Scientist: Which surface does this antibody Fv cover on the KOW domain-containing protein from Noviherbaspirillum?

The target sequence is: MSKIRVGDTVAFRRDVAGKCASGEVAKYRGVVTGIAGEWLFIEETGGKTKVMPIVQMTRVGPNGALLELV

The starting design is: VH: EVQLVQSGAEVKKPGSSVKVSCKASGGTFSKYVFSWVRQAPGQGLEWMGGIILIIGMINYAQKFQGRVTITADESTSTAYMELSSLRSEDTAVYYCARGYSPGDPTAIWGQGTLVTVSS VL: NFMLTQPHSVSESPGKTVTISCTRSSGDIGDQYVYWYQQRPGSAPTTVIYRNNKRPSGVPDRFSGSIDSSSNSASLTISGLKTEDEADYYCQSQPDYKYILVFGGGTKLTVL

This is the structural model for those sequences.
């Protein structure tokens, strides 16, 4: 099972980002600070927290690549 | 600046209920998570339950399931914990704690509320 | 569910270093953050380490936290011990994907 953990950097999955005309969604990055149920709590630069559905997000690997299958 | 202020100490009889309040100042109340933790005299910290306001999730420790009710009133920025069917073993200091997320749950603690259960 | 096991007590002389362990009984200690709390007699707990190894504002840098995946444990290390560090210390973590807090049993630190 592919598993997002606290401390992971996440981005929107490619299929989610591809539905947006703006490139801003594809650039979104944040660090997971909490997980409950089907929800991710993501800390952005500047300390603001957003809540996102796990199904929309994927991990970013150490080299910046999206880890879509994991 | 940001503080959790709990209701005052209470003396209760066995079989009764107690409702402890935890008023939060500062920030947007609905973005936080709250936990209730108790500590019997000379004992360690024991989690009772908590609430994640932004997703509406409430969880209770199995030990307290059926006796504890956790609620919140956004209009007064106050979280509540009610414990029913009190026993002498429920004599403890009851703390609330507030955090930013489920994985970051205890940024600040309330001052504690002593509940004494005696006949 | 899992348990977090701490030594019941530790003691050390002023100026020395002490390490308090926190071992997780099942699952992976690295799946969720570990917190450390200090509690002096008669007072509410205060956080001294959050998110495994970070210090809140006002906590001296002689307090540090670490994770050891091989022993499935977390550690609180206090260097340059001062008599004011005498307190009870609790670790805390969570099971995966749940808002449930699990506390260790606590460690009484005596500074002699």

Colleague: It covers a patch of strands and loops, with the target's hydrophobic I35, W39, F41 and V51 and its charged K3, R5 and E43. Numbering runs sequentially along each chain, without an antibody scheme. Every structure and outcome here is computed rather than measured.

Scientist: Does the binder attach better with heavy-chain I55->Y and light-chain Q32->I?

Colleague: No, it is predicted to attach less well. Originally I55 rests against target W39, and Q32 grazes target V6. The variant has no reliable placement, so I cannot blame either mutation. The start remains our working design.

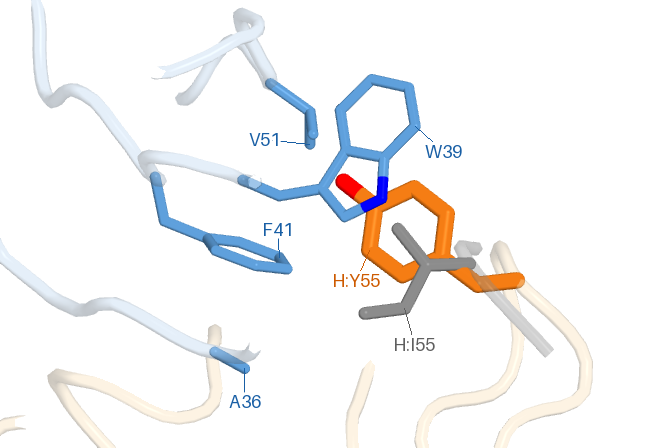
Heavy-chain I55->Y overlaid on the earlier pose, with the old side chain gray, the new one orange, and target A36, W39, F41 and V51 blue. Only one of the repeated predictions is pictured each time, with dashes for its possible hydrogen bonds; some don't hold up in repeat predictions, and the text doesn't count them.

Scientist: True or false: light-chain Y33->F and R51->M would cost some binding.

Colleague: True, predicted binding falls, and we drop both. Y33 lies against target V6 and T33, while R51 touches T33 and forms a salt bridge with target E43. Losing a hydroxyl and a charge may remove useful polar interactions, but the variant's pose is too uncertain to tell.

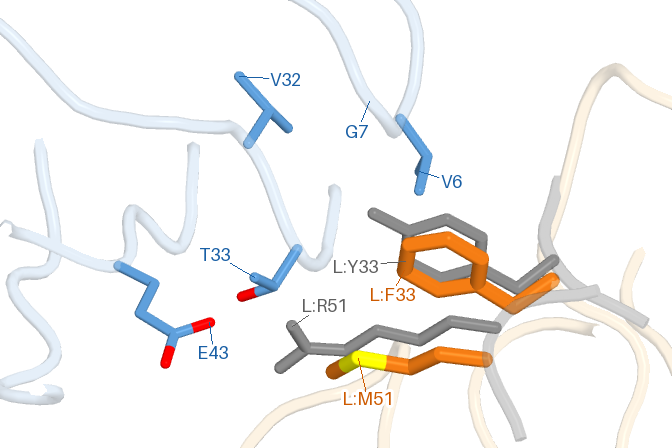
Light-chain Y33->F and R51->M beside target V6, T33 and E43.

Scientist: Does heavy-chain P102->Y weaken or strengthen the grip?

Colleague: It weakens the modelled grip, so proline stays. P102 nestles against target I35, A36 and F41, whereas the variant finds no convincing fit. Tyrosine may be too bulky, or the loop may need proline's rigidity.

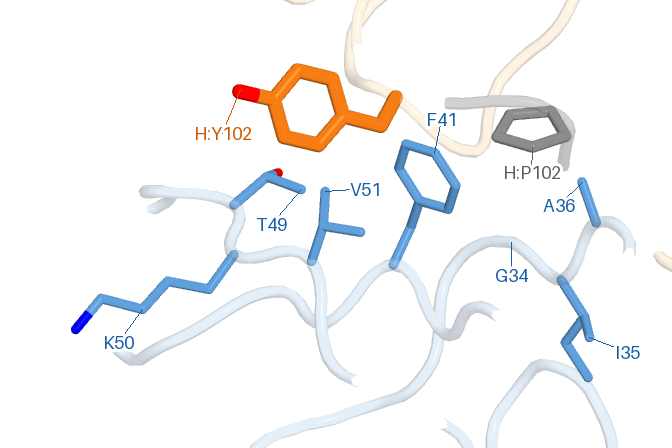
Heavy-chain P102->Y overlaid on the earlier pose, near target I35, A36 and F41.

Scientist: True or false: heavy-chain F34->Y with light-chain D31->S changes binding very little.

Colleague: False; predicted binding improves, and both enter the working design. Heavy-chain position 34 has no lasting target contact either way. Light-chain D31 forms salt bridges with target K3 and R5, while serine only brushes R5 and V6. Target T33 gains a hydrogen bond from heavy-chain S101 and loses its packing with light-chain R51. Those salt bridges appear dispensable.

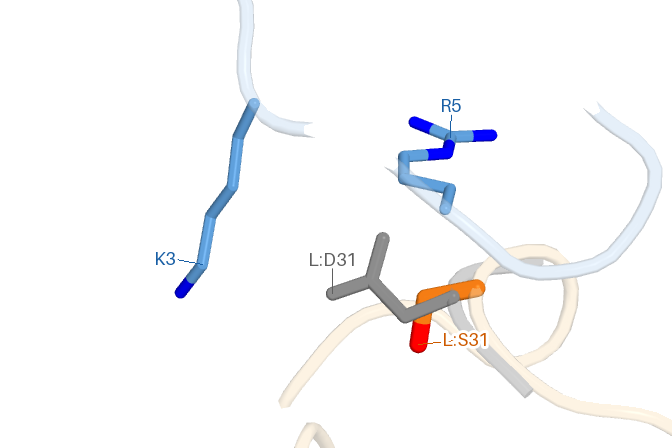
Light-chain D31->S beside target K3 and R5.

Scientist: Say we introduce light-chain R51->M and Y99->L. Gain, loss, or no real change?

Colleague: A predicted loss, so neither is kept. R51 pairs with target E43, and Y99 has no consistent contact. The variant cannot be placed reliably. The missing positive charge is again a suspect, though again a second mutation accompanies it.

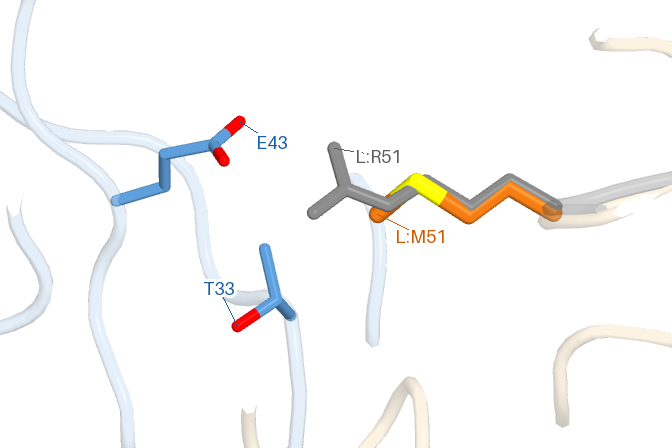
Light-chain R51->M overlaid on the earlier pose, near target T33 and E43.

Scientist: Is the binder worse after heavy-chain P105->L and T106->P?

Colleague: No, it is expected to bind about the same. Neither position engages the target steadily, before or after. Light-chain R51 regains its packing on target T33 without clear benefit, and the working design stands.

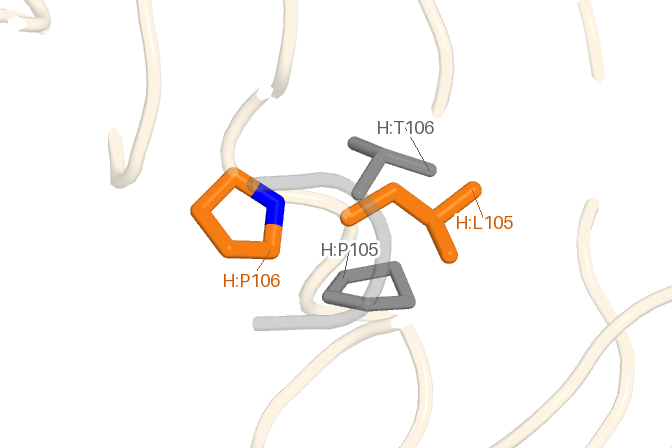
Heavy-chain P105->L and T106->P, with no target residue close enough to draw.

Scientist: Does it attach better with heavy-chain V33->Q and light-chain Y99->F?

Colleague: Yes, far better in the prediction, and both carry forward. Neither old residue has a steady contact; now Q33 skims target F41, and F99 skims target A36 and G37. Heavy-chain P102 reaches target T49, and hydrogen bonds form from the light-chain G30 backbone to target R5 and from light-chain Q32 to the target I35 backbone. Meanwhile heavy-chain I55 leaves target F41, and heavy-chain S101 loses its hydrogen bonds to target T33. The benefit may come from this resettling of the interface, with neither mutation earning sole credit.

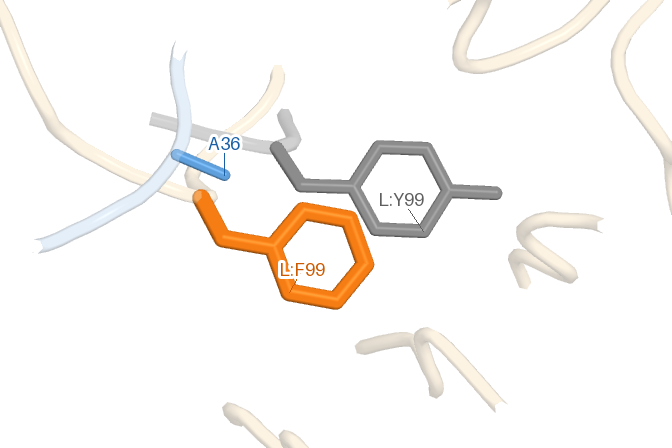
Light-chain Y99->F beside target A36.

Scientist: True or false: heavy-chain M57->I with light-chain K98->T would sacrifice some binding.

Colleague: True, computed binding drops, so both are discarded. M57 packs against target A36, whereas the shorter, branched isoleucine only grazes target W39. K98 lightly touches target I35, A36 and G37, and threonine reaches only G37. Light-chain Y33 also loses its hydrogen bond to the target G7 backbone. Side-chain reach may matter here.

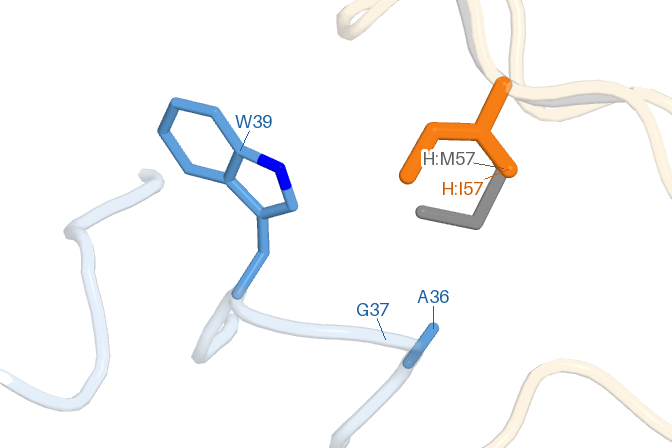
Heavy-chain M57->I beside target A36, G37 and W39.

Scientist: Do heavy-chain I54->L and light-chain Y33->L loosen or tighten the grip?

Colleague: They loosen the predicted grip greatly, and neither stays. I54 sits against target F41 and V51. Y33 covers target V6 and T33 and hydrogen-bonds to the G7 backbone, which a leucine side chain cannot do. No trustworthy pose emerges, so either change could be responsible.

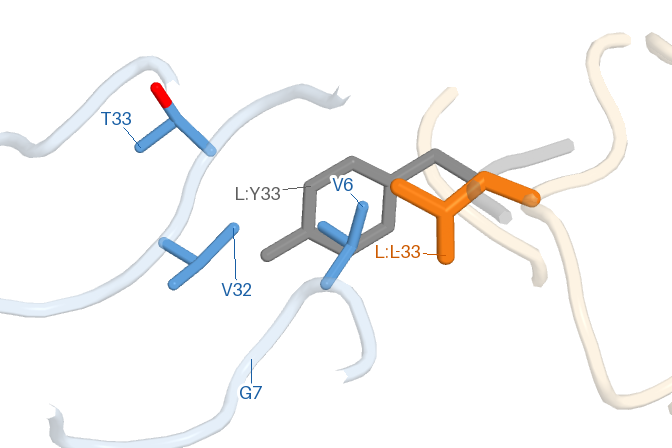
Light-chain Y33->L beside target V6, G7, V32 and T33.

Scientist: True or false: the reversal light-chain S31->D makes little difference.

Colleague: False; modelled binding deteriorates, so serine remains. Aspartate replaces light touches on target R5, V6 and I35 with salt bridges to K3 and R5, but heavy-chain M57 comes off target A36. This single mutation isolates the preference for serine. Perhaps the bridges pull the binder out of its best fit, or fail to repay the cost of stripping water from the charges.

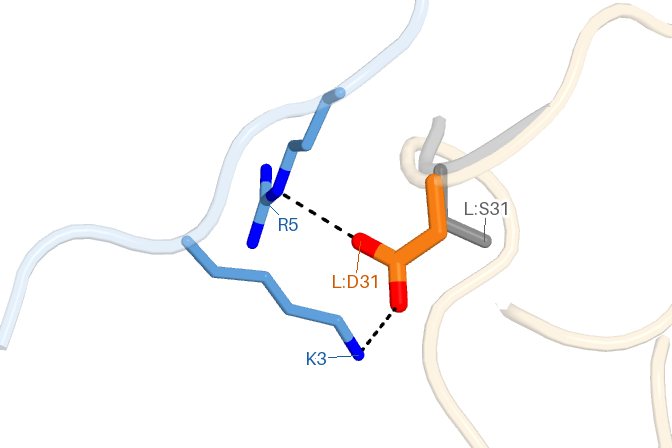
Light-chain S31->D beside target K3 and R5.

Scientist: Suppose we make heavy-chain P102->M and light-chain R51->Y. Gain, loss, or neither?

Colleague: A large predicted loss, leaving the working design unchanged. P102 contacts target F41 and T49, while R51 lies on target T33 and pairs with E43. The variant has no dependable pose. Lost rigidity, lost charge or both could explain it.

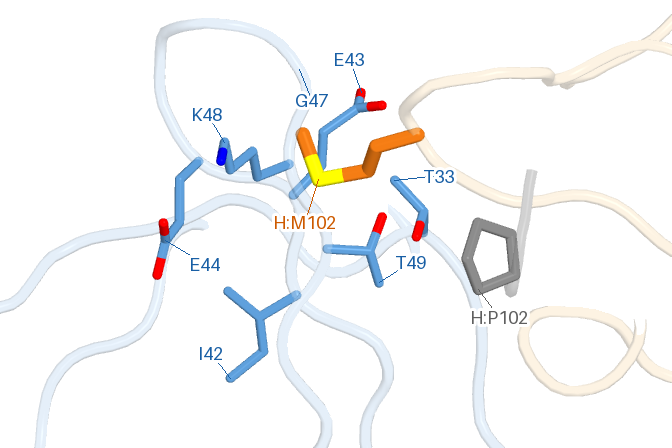
Heavy-chain P102->M overlaid on the earlier pose, near target T33, E43 and T49.

Scientist: Is it a worse binder with heavy-chain Y100->F and A107->G?

Colleague: No, it is predicted to bind better, and we keep both. Neither position holds a target contact before or after, so the contacts do not explain the gain.

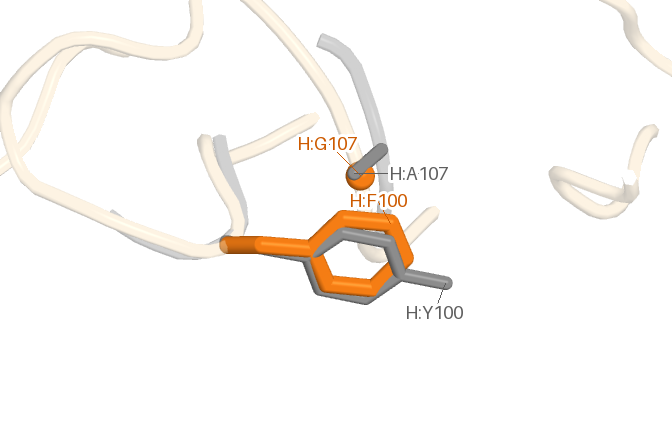
Heavy-chain Y100->F and A107->G, with no target residue close enough to draw.

Scientist: Does light-chain P95->E make it attach better?

Colleague: Yes, computed binding improves, and glutamate joins the working design. Neither residue steadily touches the target, but the neighbours shift: light-chain Q94 gains a hydrogen bond to the target I35 backbone, and light-chain D96 loses its salt bridge with target K3. Removing proline may free the loop to make that trade.

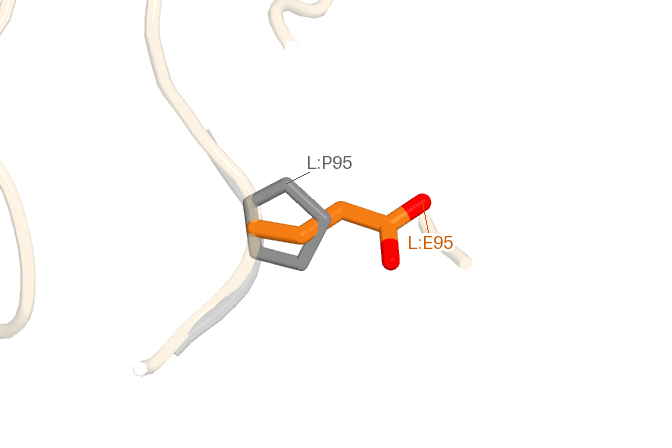
Light-chain P95->E, with no target residue close enough to draw.

Scientist: True or false: light-chain Q32->Y and Y97->V would cost binding.

Colleague: True, and the predicted cost is large, so both are rejected. At position 32, packing on target I35 replaces the hydrogen bond to its backbone. Valine keeps Y97's backbone-to-backbone bond with target G37, but loses the hydrogen bond to the target I4 backbone and the packing on target I35 and I54. Either set of losses could matter.

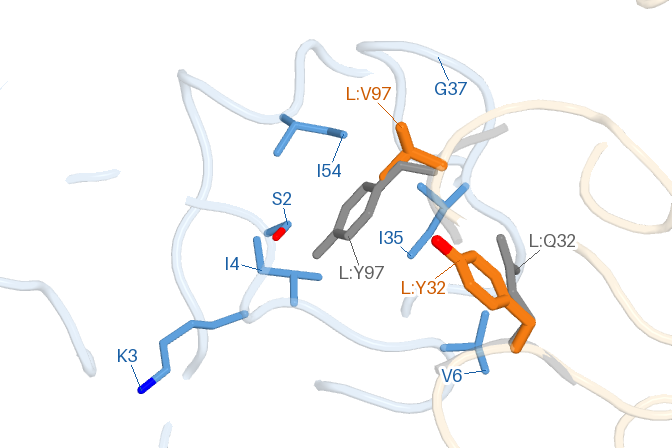
Light-chain Y97->V and Q32->Y beside target I4, I35, G37 and I54.

Scientist: Do heavy-chain I54->W and light-chain Y33->L strengthen or weaken the hold?

Colleague: They weaken the modelled hold sharply, and we keep neither. Tryptophan retains target V51 but exchanges F41 for T49. Leucine retains target V6 but loses T33 and the hydrogen bonds to the G7 and V32 backbones. Light-chain Q32 also loses its bond to target I35. Both variants containing Y33->L fare badly, but both also alter heavy-chain I54, so the causes remain entangled.

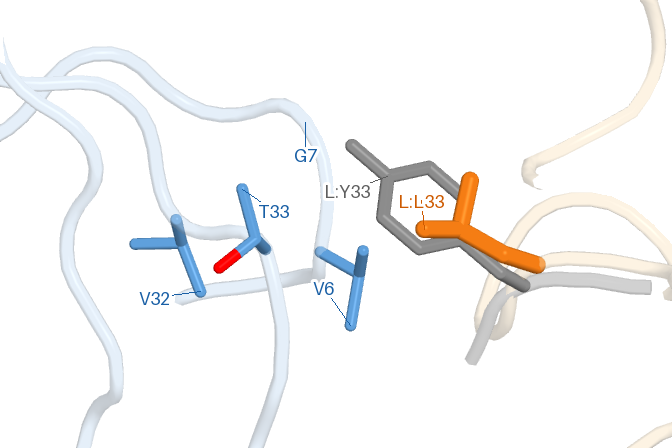
Light-chain Y33->L beside target V6, G7, V32 and T33.

Scientist: True or false: heavy-chain G103->S changes binding very little.

Colleague: True, according to the prediction, so glycine stays. It brushes target T33, G34 and F41, while serine packs against T33 and F41 and hydrogen-bonds to T33. However, heavy-chain P102 loses target F41, and light-chain Y33 loses its bond to target G7. The gains and losses plausibly cancel.

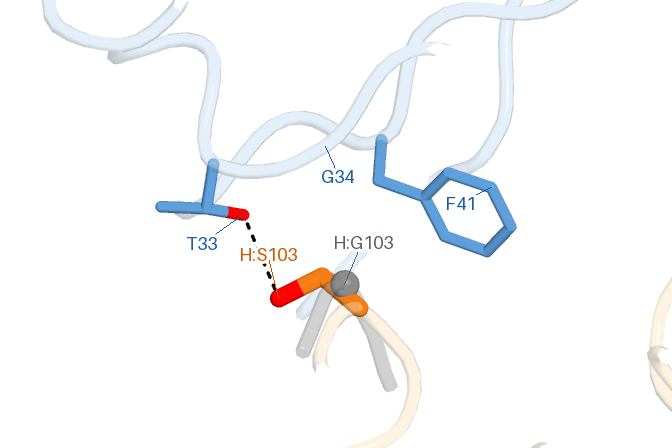
Heavy-chain G103->S beside target T33, G34 and F41.

Scientist: Which design comes out best overall?

Colleague: The one with heavy-chain V33->Q, F34->Y, Y100->F and A107->G, plus light-chain D31->S, P95->E and Y99->F. It is predicted to bind far better than the start, with a confidently modelled interface.

Its sequence is: VH: EVQLVQSGAEVKKPGSSVKVSCKASGGTFSKYQYSWVRQAPGQGLEWMGGIILIIGMINYAQKFQGRVTITADESTSTAYMELSSLRSEDTAVYYCARGFSPGDPTGIWGQGTLVTVSS VL: NFMLTQPHSVSESPGKTVTISCTRSSGDIGSQYVYWYQQRPGSAPTTVIYRNNKRPSGVPDRFSGSIDSSSNSASLTISGLKTEDEADYYCQSQEDYKFILVFGGGTKLTVL

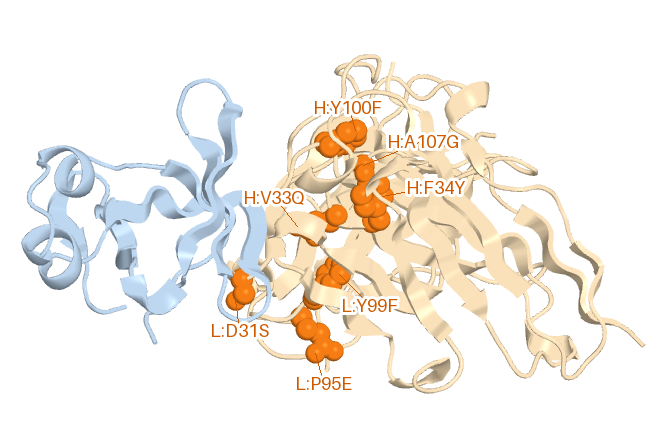
The final complex, with the target pale blue, the binder pale orange, and side chains that differ from the start as orange spheres.

Scientist: So what does this target want from a binder?

Colleague: The predictions favor hydrophobic heavy-chain side chains over the target's strands: I52 and I54 on F41, I55 on W39, M57 on A36, and a compact P102 on F41 and T49. From the light chain, they favor tyrosines at 33 and 97, which both pack and hydrogen-bond to the target backbone, and glutamines at 32 and 94, which bond to the backbone of target I35. Light-chain D28 and R51 supply opposite charges for target R5 and E43, while light-chain position 31 does better with neutral serine than with aspartate.

The predictions discourage replacing the established packing residues or adding salt bridges for their own sake, although much of the evidence comes from paired mutations. They favor changes at the fringe of the interface and behind it, which may help the contacting loops settle.